# Editing a minibinder against a DUF1573 domain-containing protein

A tyrosine lies on one strand of the target, its aromatic ring available for packing and its hydroxyl for hydrogen bonding. The target is a DUF1573 domain-containing protein from Odoribacteraceae, possibly shown as a single domain, and the binder is a helical protein of 65 residues. Nothing here is measured in a lab: the structures are computed, as is the outcome of every replacement.

Target sequence: MYKIILSLLCILGYSCTAPKPDLVLSTSIYDFGILETNHIYKGAVIIKNAGKGVLKIQAVDPDCSCTDVSVTKKELSAGDTCLLKFIYNTHLKSGKYENYICITANTDSLVHILQINSLVDL

Starting binder: EREILELIAKVKSFSEVIRIAKKMRKNPGVDPEELIRRIRRVMREYPLSRRQRIYLEIMLQLAEN

The two are predicted to dock like this:
Amino acid sequence: MYKIILSLLCILGYSCTAPKPDLVLSTSIYDFGILETNHIYKGAVIIKNAGKGVLKIQAVDPDCSCTDVSVTKKELSAGDTCLLKFIYNTHLKSGKYENYICITANTDSLVHILQINSLVDL
Amino acid sequence: EREILELIAKVKSFSEVIRIAKKMRKNPGVDPEELIRRIRRVMREYPLSRRQRIYLEIMLQLAEN
């Protein structure tokens, strides 16, 4: 009986949580500053897997057809990084803009948002 | 609660969620702390699809900023 109880405690002790990914952006806000209308601007931020599990980037969606977005890697081992690259088109734009890129991943927080700011030719 | 559920049921895209969140932020009749509380209550108390959870999380994060 005593040895069976010790074995059960060892089994319960091995019920550890699985390693979890942790998506970290180098910044939550990317500011282009003052831009000219009818131009194309490129930017990038770093995605880091600060967790111990494999990070899987499931989707990257811009809020506007004016923005093209890509990632250089969709699967990151623990401690790895990649680039979130975006191309911002100011065609027919004038004034202050707040744009967003949504990153969906296999993290506990499903959604990670990058805000992109610009002030286009007044 | 029910208003938030009805709203999120109609939303079809990420762009639409962002537009709605921006309109709520500019509306002086909307208390952002109360909105945050209501969104968190809905996320806690109602069964949501993955898409609906993603959209509410977006609204929550924009309301906090």

Binder helix 2 lies against that tyrosine, Tyr100, and the target's Asp61, Pro62 and Asp63. Helix 4 covers the target's Leu110, Val111 and Ile113. Each step alters the reference, meaning the best design so far, and is compared with it. Replacements are always in the binder.

## Step 1: arginine 25 to histidine

Arg25, on helix 2, forms a salt bridge with the target's Glu98. Can histidine stand in for it?

Result: The replacement is a predicted loss, with no reliable binding pose. Histidine is shorter and mostly uncharged, so it probably cannot maintain the bridge. Arg25 stays.

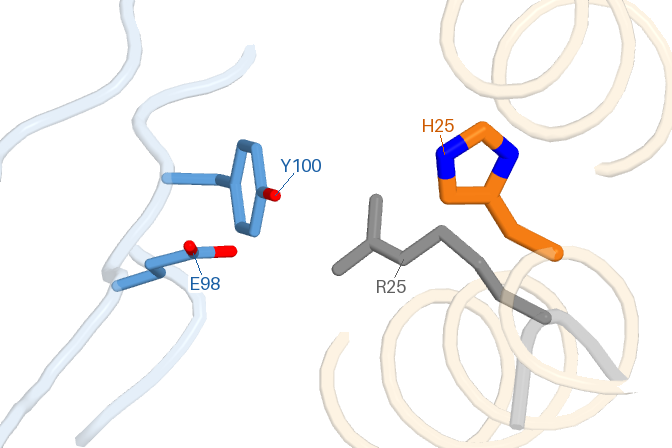
Arginine 25 to histidine near Glu98 and Tyr100, with the old side chain in gray, the new one in orange and target residues in blue. Throughout, dashed lines are the polar contacts of just the one model drawn; the discussion ignores those that don't recur across predictions.

## Step 2: isoleucine 58 to histidine

Ile58, on helix 4, rests against the target's Cys102, Val111 and Ile113. How does a histidine ring fare here?

Result: A large predicted loss follows, and the binder cannot be placed with confidence. A flat, polar ring likely fits this nonpolar patch poorly. Ile58 is retained.

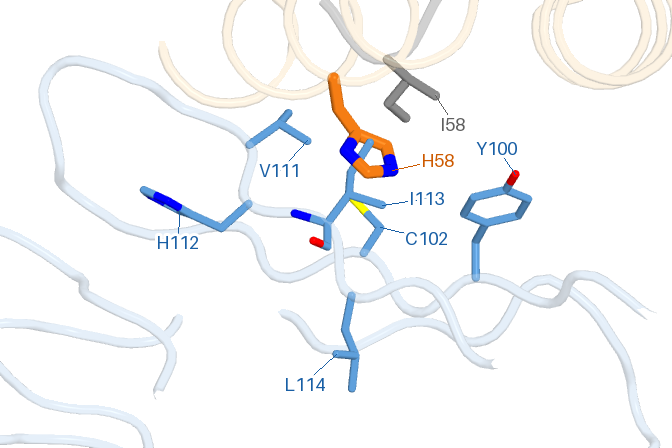
Isoleucine 58 to histidine, laid onto the earlier design's pose near target Cys102, Val111 and Ile113.

## Step 3: serine 15 to glycine

Ser15, on helix 2, hydrogen-bonds to the backbone of the target's Asp63. What happens without its side chain?

Result: The change is predicted to be neutral. Gly15 only grazes Asp63, suggesting that the hydrogen bond contributes little. The reference keeps serine.

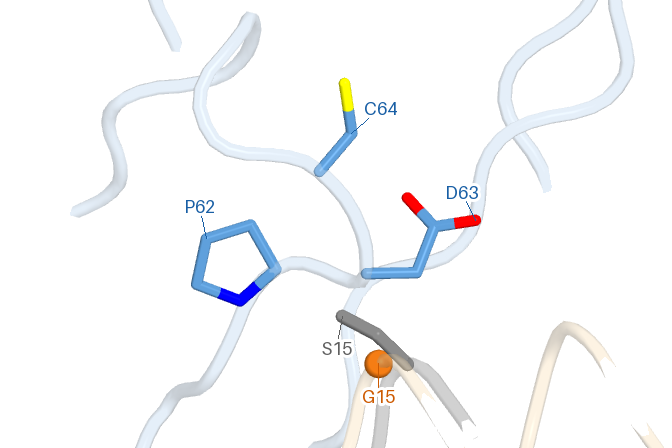
Serine 15 to glycine beside target Pro62, Asp63 and Cys64.

## Step 4: isoleucine 54 to methionine

Ile54, on helix 4, touches the target's Val111. Does a longer, unbranched side chain make a difference?

Result: There is no predicted gain or loss. Met54 also meets Val111, so one nonpolar side chain seems to serve for the other. Isoleucine stays.

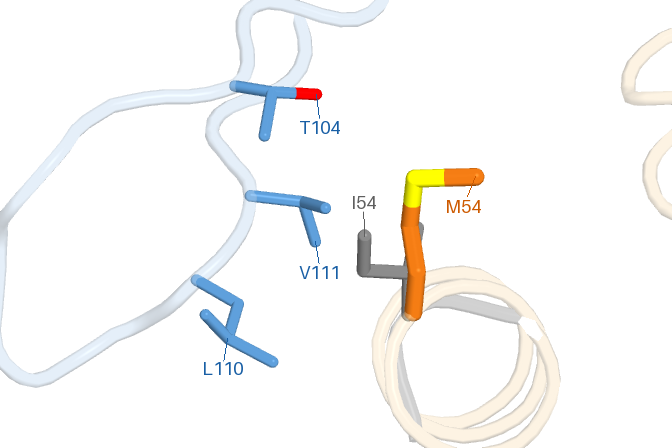
Isoleucine 54 to methionine near target Thr104, Leu110 and Val111.

## Step 5: phenylalanine 14 to proline

Phe14, early in helix 2, lies across the target's Asp61, Pro62, Asp63, Tyr100 and Cys102. What does proline do in its place?

Result: This is a large predicted gain, and the variant becomes the reference. Pro14 touches only Asp61, but its neighbours find new partners. Binder Ser15 moves its hydrogen bond from the backbone of Asp63 to that of Pro62, Arg19 bonds to the Asp63 backbone, and Lys22 forms a salt bridge with Asp63. On helix 4, Ile58 loses contact with the target's Ile113.

Removing the bulky ring may let helix 2 settle against the acidic loop, and proline is often comfortable in a helix's first turn.

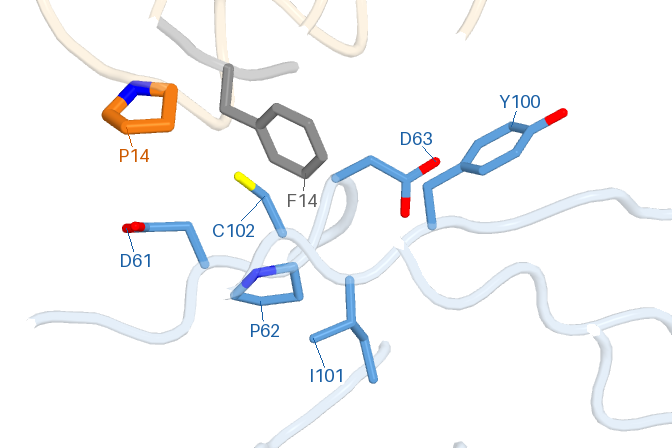
Phenylalanine 14 to proline near target Asp61, Pro62, Asp63, Tyr100 and Cys102.

## Step 6: arginine 19 to lysine, glutamate 57 to glutamine, isoleucine 58 to lysine

Arg19, on helix 2, bonds to the backbone of the target's Asp63. On helix 4, Glu57 touches the target's Val111, while Ile58 meets Val111 and Cys102. What is the effect of replacing all three?

Result: Together they are predicted to be strongly deleterious, leaving no dependable pose, and none is kept. A lysine charge on the nonpolar patch is a plausible cause, given step 2, but the effects cannot be separated.

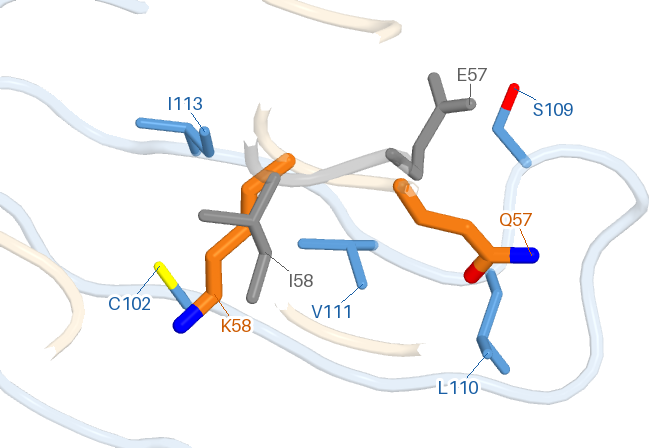
Isoleucine 58 to lysine and glutamate 57 to glutamine near target Cys102, Leu110, Val111 and Ile113.

## Step 7: isoleucine 18 to methionine

Ile18, on helix 2, contacts the target's Asp63 and Tyr100. How does methionine compare?

Result: Methionine is predicted to be beneficial and joins the reference. It keeps those contacts and extends to the target's Asp61, Pro62 and Cys102. Its flexible chain appears to fill the surface that binder Phe14 once covered, without disturbing the new polar contacts.

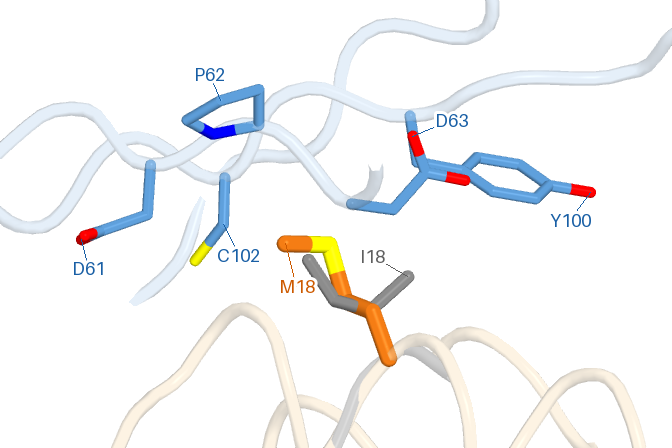
Isoleucine 18 to methionine among target Asp61, Pro62, Asp63, Tyr100 and Cys102.

## Step 8: asparagine 65 to glutamine

Asn65, the binder's last residue, has no consistent contact with the target. Does a longer amide matter?

Result: The predicted effect is neutral. Gln65 merely brushes the target's Tyr100 and Gln115, probably too lightly to count. Asn65 remains.

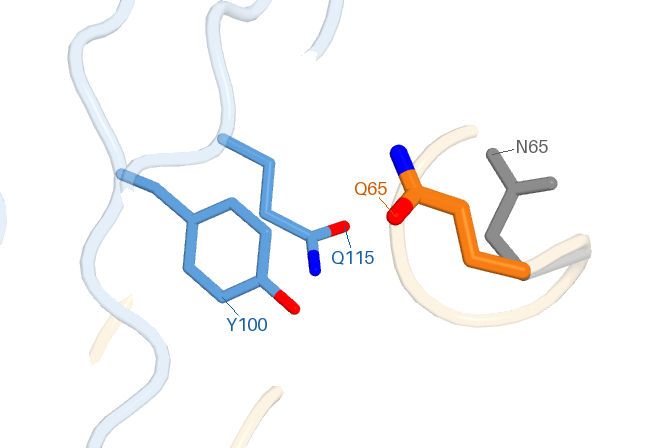
Asparagine 65 to glutamine near target Tyr100 and Gln115.

## Step 9: isoleucine 54 to valine

In the current reference, Ile54 lies against the target's Thr104, Leu110 and Val111. What comes of shortening it by a carbon?

Result: The prediction is essentially unchanged. Val54 retains only the Thr104 contact, so this position seems to tolerate nonpolar side chains of different lengths. The reference keeps isoleucine.

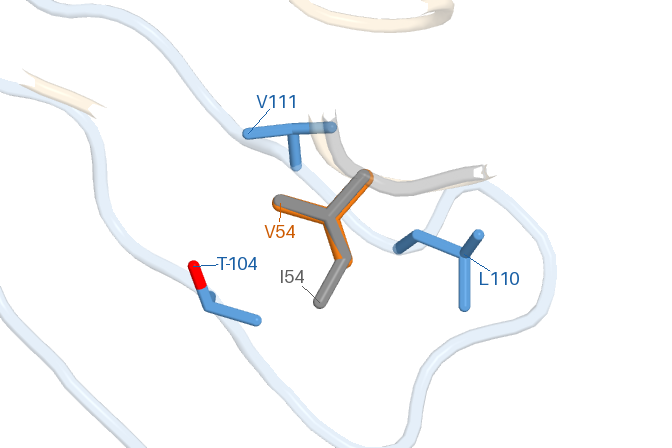
Isoleucine 54 to valine beside target Thr104, Leu110 and Val111.

## Step 10: serine 15 to glycine

Ser15 now bonds to the backbone of the target's Pro62. How does glycine behave in this setting?

Result: Again the replacement is predicted to be neutral. Gly15 skims Pro62 and Asp63, and binder Met18 loses touch with the target's Asp61. This hydrogen bond also looks dispensable, though serine stays.

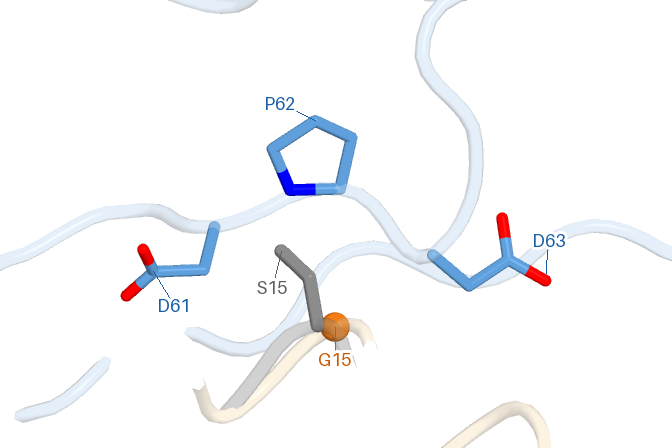
Serine 15 to glycine beside target Asp61, Pro62 and Asp63.

## Step 11: isoleucine 58 to alanine

Ile58 sits on the target's Cys102 and Val111. Is a small nonpolar side chain enough?

Result: Alanine brings a large predicted loss and an uncertain pose, so it is dropped. It probably leaves a gap. With the histidine result, this suggests that position 58 needs both bulk and nonpolar character.

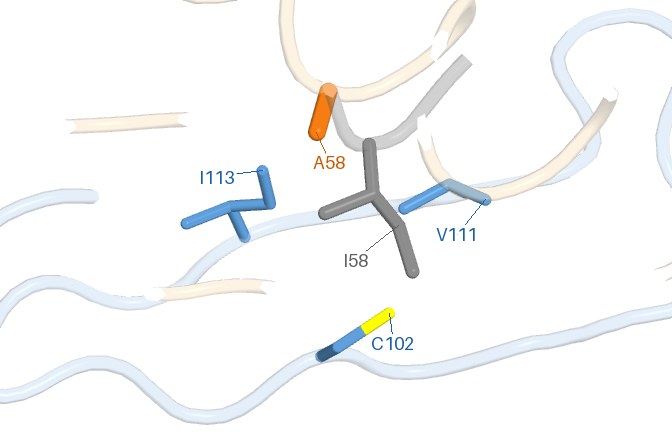
Isoleucine 58 to alanine near target Cys102, Val111 and Ile113.

## Step 12: arginine 2 to histidine, valine 11 to alanine, glutamine 61 to isoleucine

Arg2, on helix 1, and Val11, in a loop, make no lasting target contact. Gln61, on helix 4, bonds to the backbone of the target's Val111 and touches Ile113. How do these replacements act together?

Result: The set yields a predicted gain, and all three enter the reference. His2 and Ala11 remain out of contact, while Ile61 trades the hydrogen bond for packing against Val111 and Ile113. Binder Arg50 now touches the target's Leu110, and Glu57 meets Ser109 and bonds to the Leu110 backbone.

Isoleucine suits such nonpolar partners, but no variant isolates it, so the credit belongs to the set.

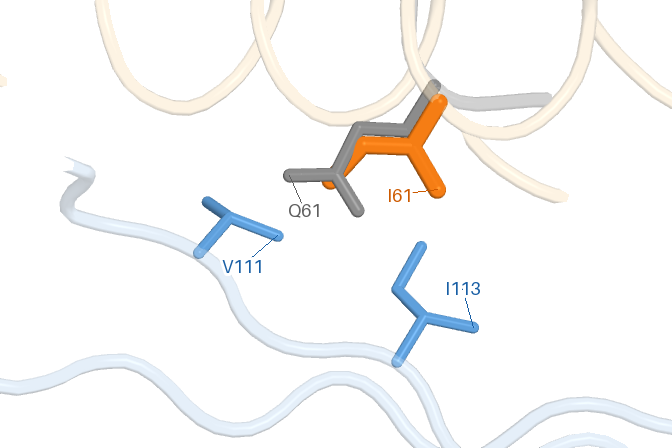
Glutamine 61 to isoleucine beside target Val111 and Ile113.

## Step 13: methionine 18 to isoleucine

Met18 spans the target's Asp61, Pro62, Asp63, Tyr100 and Cys102. What does the original residue do in the current reference?

Result: The reversal is predicted to be deleterious. Ile18 reaches only Asp63 and Tyr100, supporting the inference that methionine's reach matters. Met18 is kept.

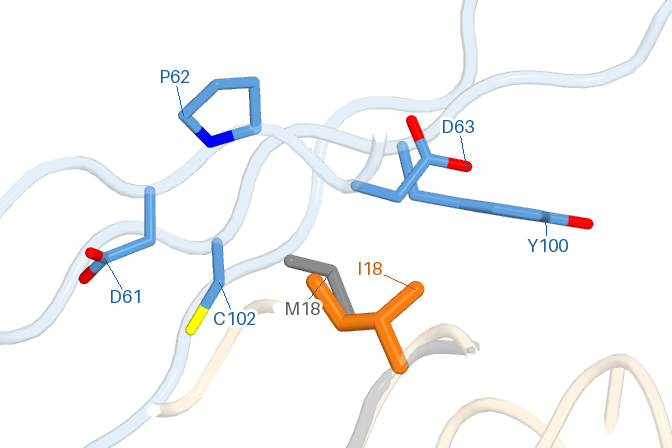
Methionine 18 to isoleucine among target Asp61, Pro62, Asp63, Tyr100 and Cys102.

## Step 14: arginine 51 to aspartate

Arg51 is on helix 4 but has no regular partner on the target. Does reversing its charge have an effect?

Result: Neither a gain nor a loss is predicted. Asp51 is also out of contact, which likely explains the indifference. Arginine stays.

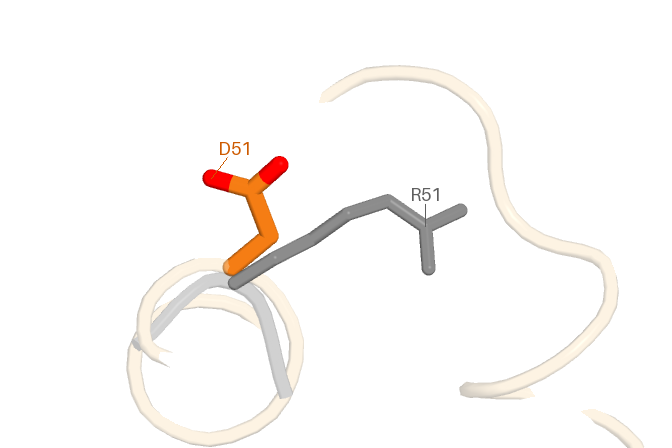
Arginine 51 to aspartate, with no target residue close enough to be drawn.

## Step 15: arginine 53 to alanine

Arg53, on helix 4, leans on the target's Leu110. What happens when it is trimmed?

Result: Trimming is predicted to be neutral. Ala53 hardly reaches Leu110, binder Arg50 loses its own contact there, and Glu57 leaves the target's Ser109. These loop contacts seem to add little. The reference is unchanged.

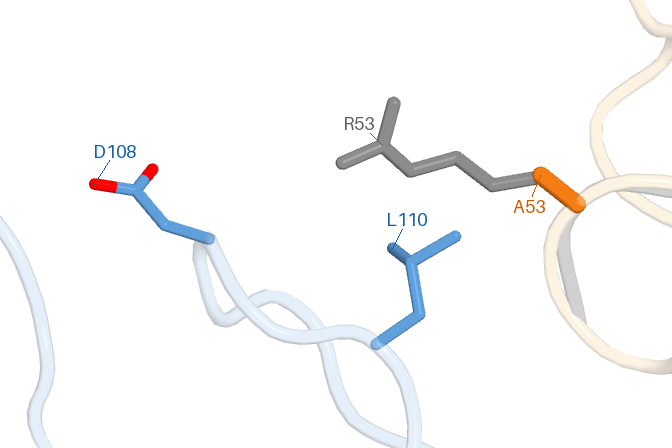
Arginine 53 to alanine near target Asp108 and Leu110.

## Step 16: serine 15 to histidine

Ser15 still bonds to the backbone of the target's Pro62. How does a larger polar residue compare?

Result: Histidine gives a predicted loss and is not adopted. It rests on the target's Asp63, while binder Met18 loses Pro62 and Arg19 loses its bond to the Asp63 backbone. Since glycine is tolerated, crowding is a likelier cause than the missing serine hydroxyl.

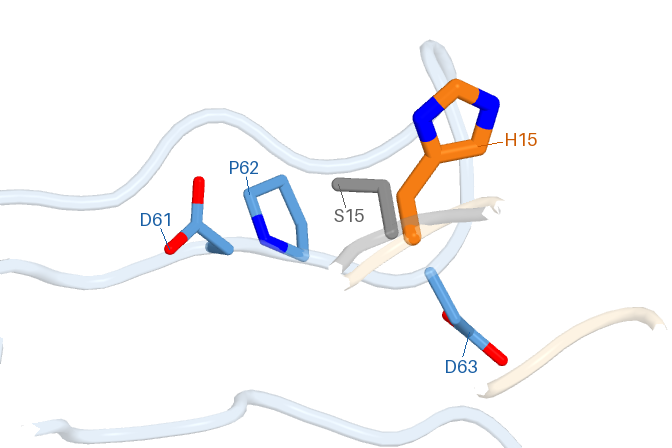
Serine 15 to histidine beside target Asp61, Pro62 and Asp63.

## Step 17: isoleucine 54 to threonine

Ile54 contacts the target's Thr104, Leu110 and Val111. Can a branched side chain with a hydroxyl take over?

Result: Threonine is predicted to be deleterious, so isoleucine stays. Thr54 touches only Val111, and binder Glu57 loses the target's Ser109. The similarly sized valine is neutral in an earlier reference, which points to polarity as the likely problem.

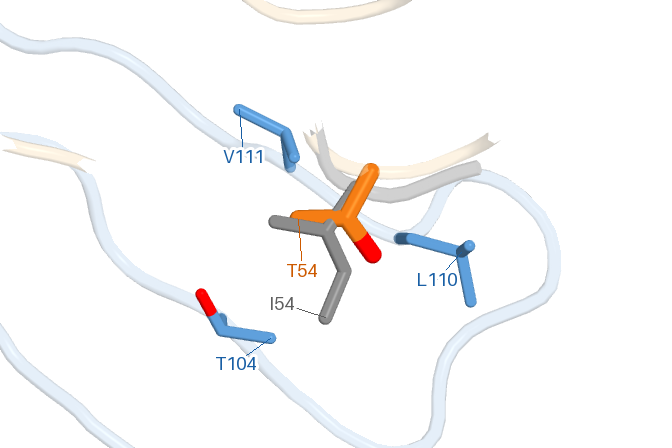
Isoleucine 54 to threonine beside target Thr104, Leu110 and Val111.

## Step 18: asparagine 65 to glutamine

Asn65 now hydrogen-bonds to the target's Gln115. What does lengthening it do here?

Result: The predicted outcome is much the same as the reference's. Gln65 loses the bond and only grazes the target's Tyr100 and Gln115, so this terminal contact is probably minor. Asparagine is retained.

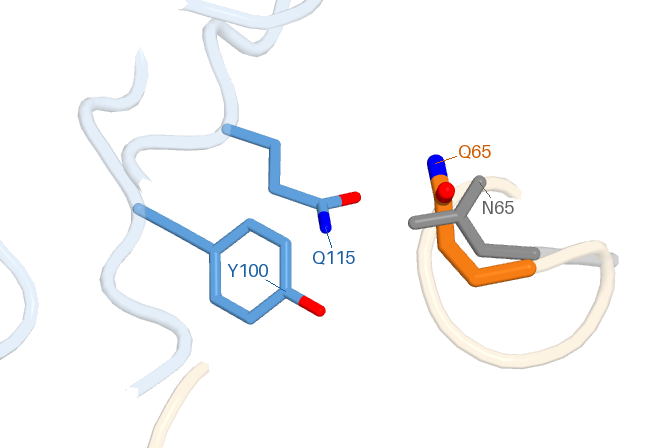
Asparagine 65 to glutamine near target Tyr100 and Gln115.

## The resulting design

The best design is the reference set in step 12, a large predicted gain over the start, with a confidently modelled interface. It carries arginine 2 to histidine, valine 11 to alanine, phenylalanine 14 to proline, isoleucine 18 to methionine and glutamine 61 to isoleucine.

Final binder: EHEILELIAKAKSPSEVMRIAKKMRKNPGVDPEELIRRIRRVMREYPLSRRQRIYLEIMLILAEN

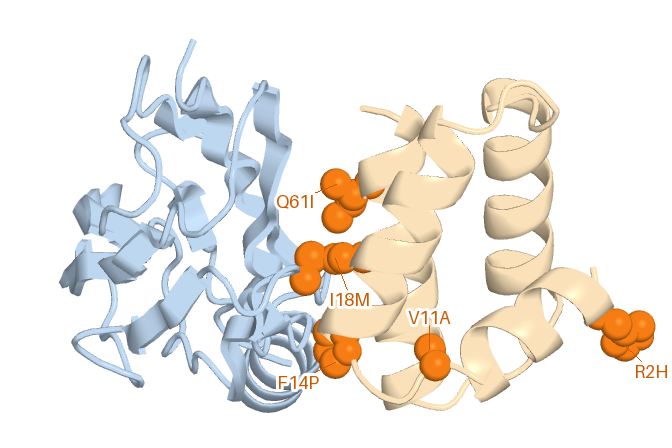
The whole final complex, with the target in pale blue, the binder in pale orange and side chains that differ from the start as orange spheres.

## What this target wants from a binder

On helix 4, the predictions favor nonpolar side chains over the target's Cys102, Val111 and Ile113. Binder position 58 is the most sensitive, with isoleucine preferred to alanine or histidine. Position 54 accepts isoleucine, methionine or valine. Isoleucine at 61 fits this pattern, though it is only tested alongside other replacements.

On helix 2, they favor proline over phenylalanine at 14, a small residue at 15, and methionine at 18 reaching between the target's Pro62 and Tyr100. Basic residues meet the target's acidic ones: Arg25 pairs with Glu98 and is preferred to histidine, while Arg19 and Lys22 engage Asp63 but are not tested alone.

Binder positions 51, 53 and 65 tolerate the replacements tried. The predictions argue against crowding position 15, giving up the arginine at 25, putting polar groups at 54 or 58, and shrinking 58 to alanine.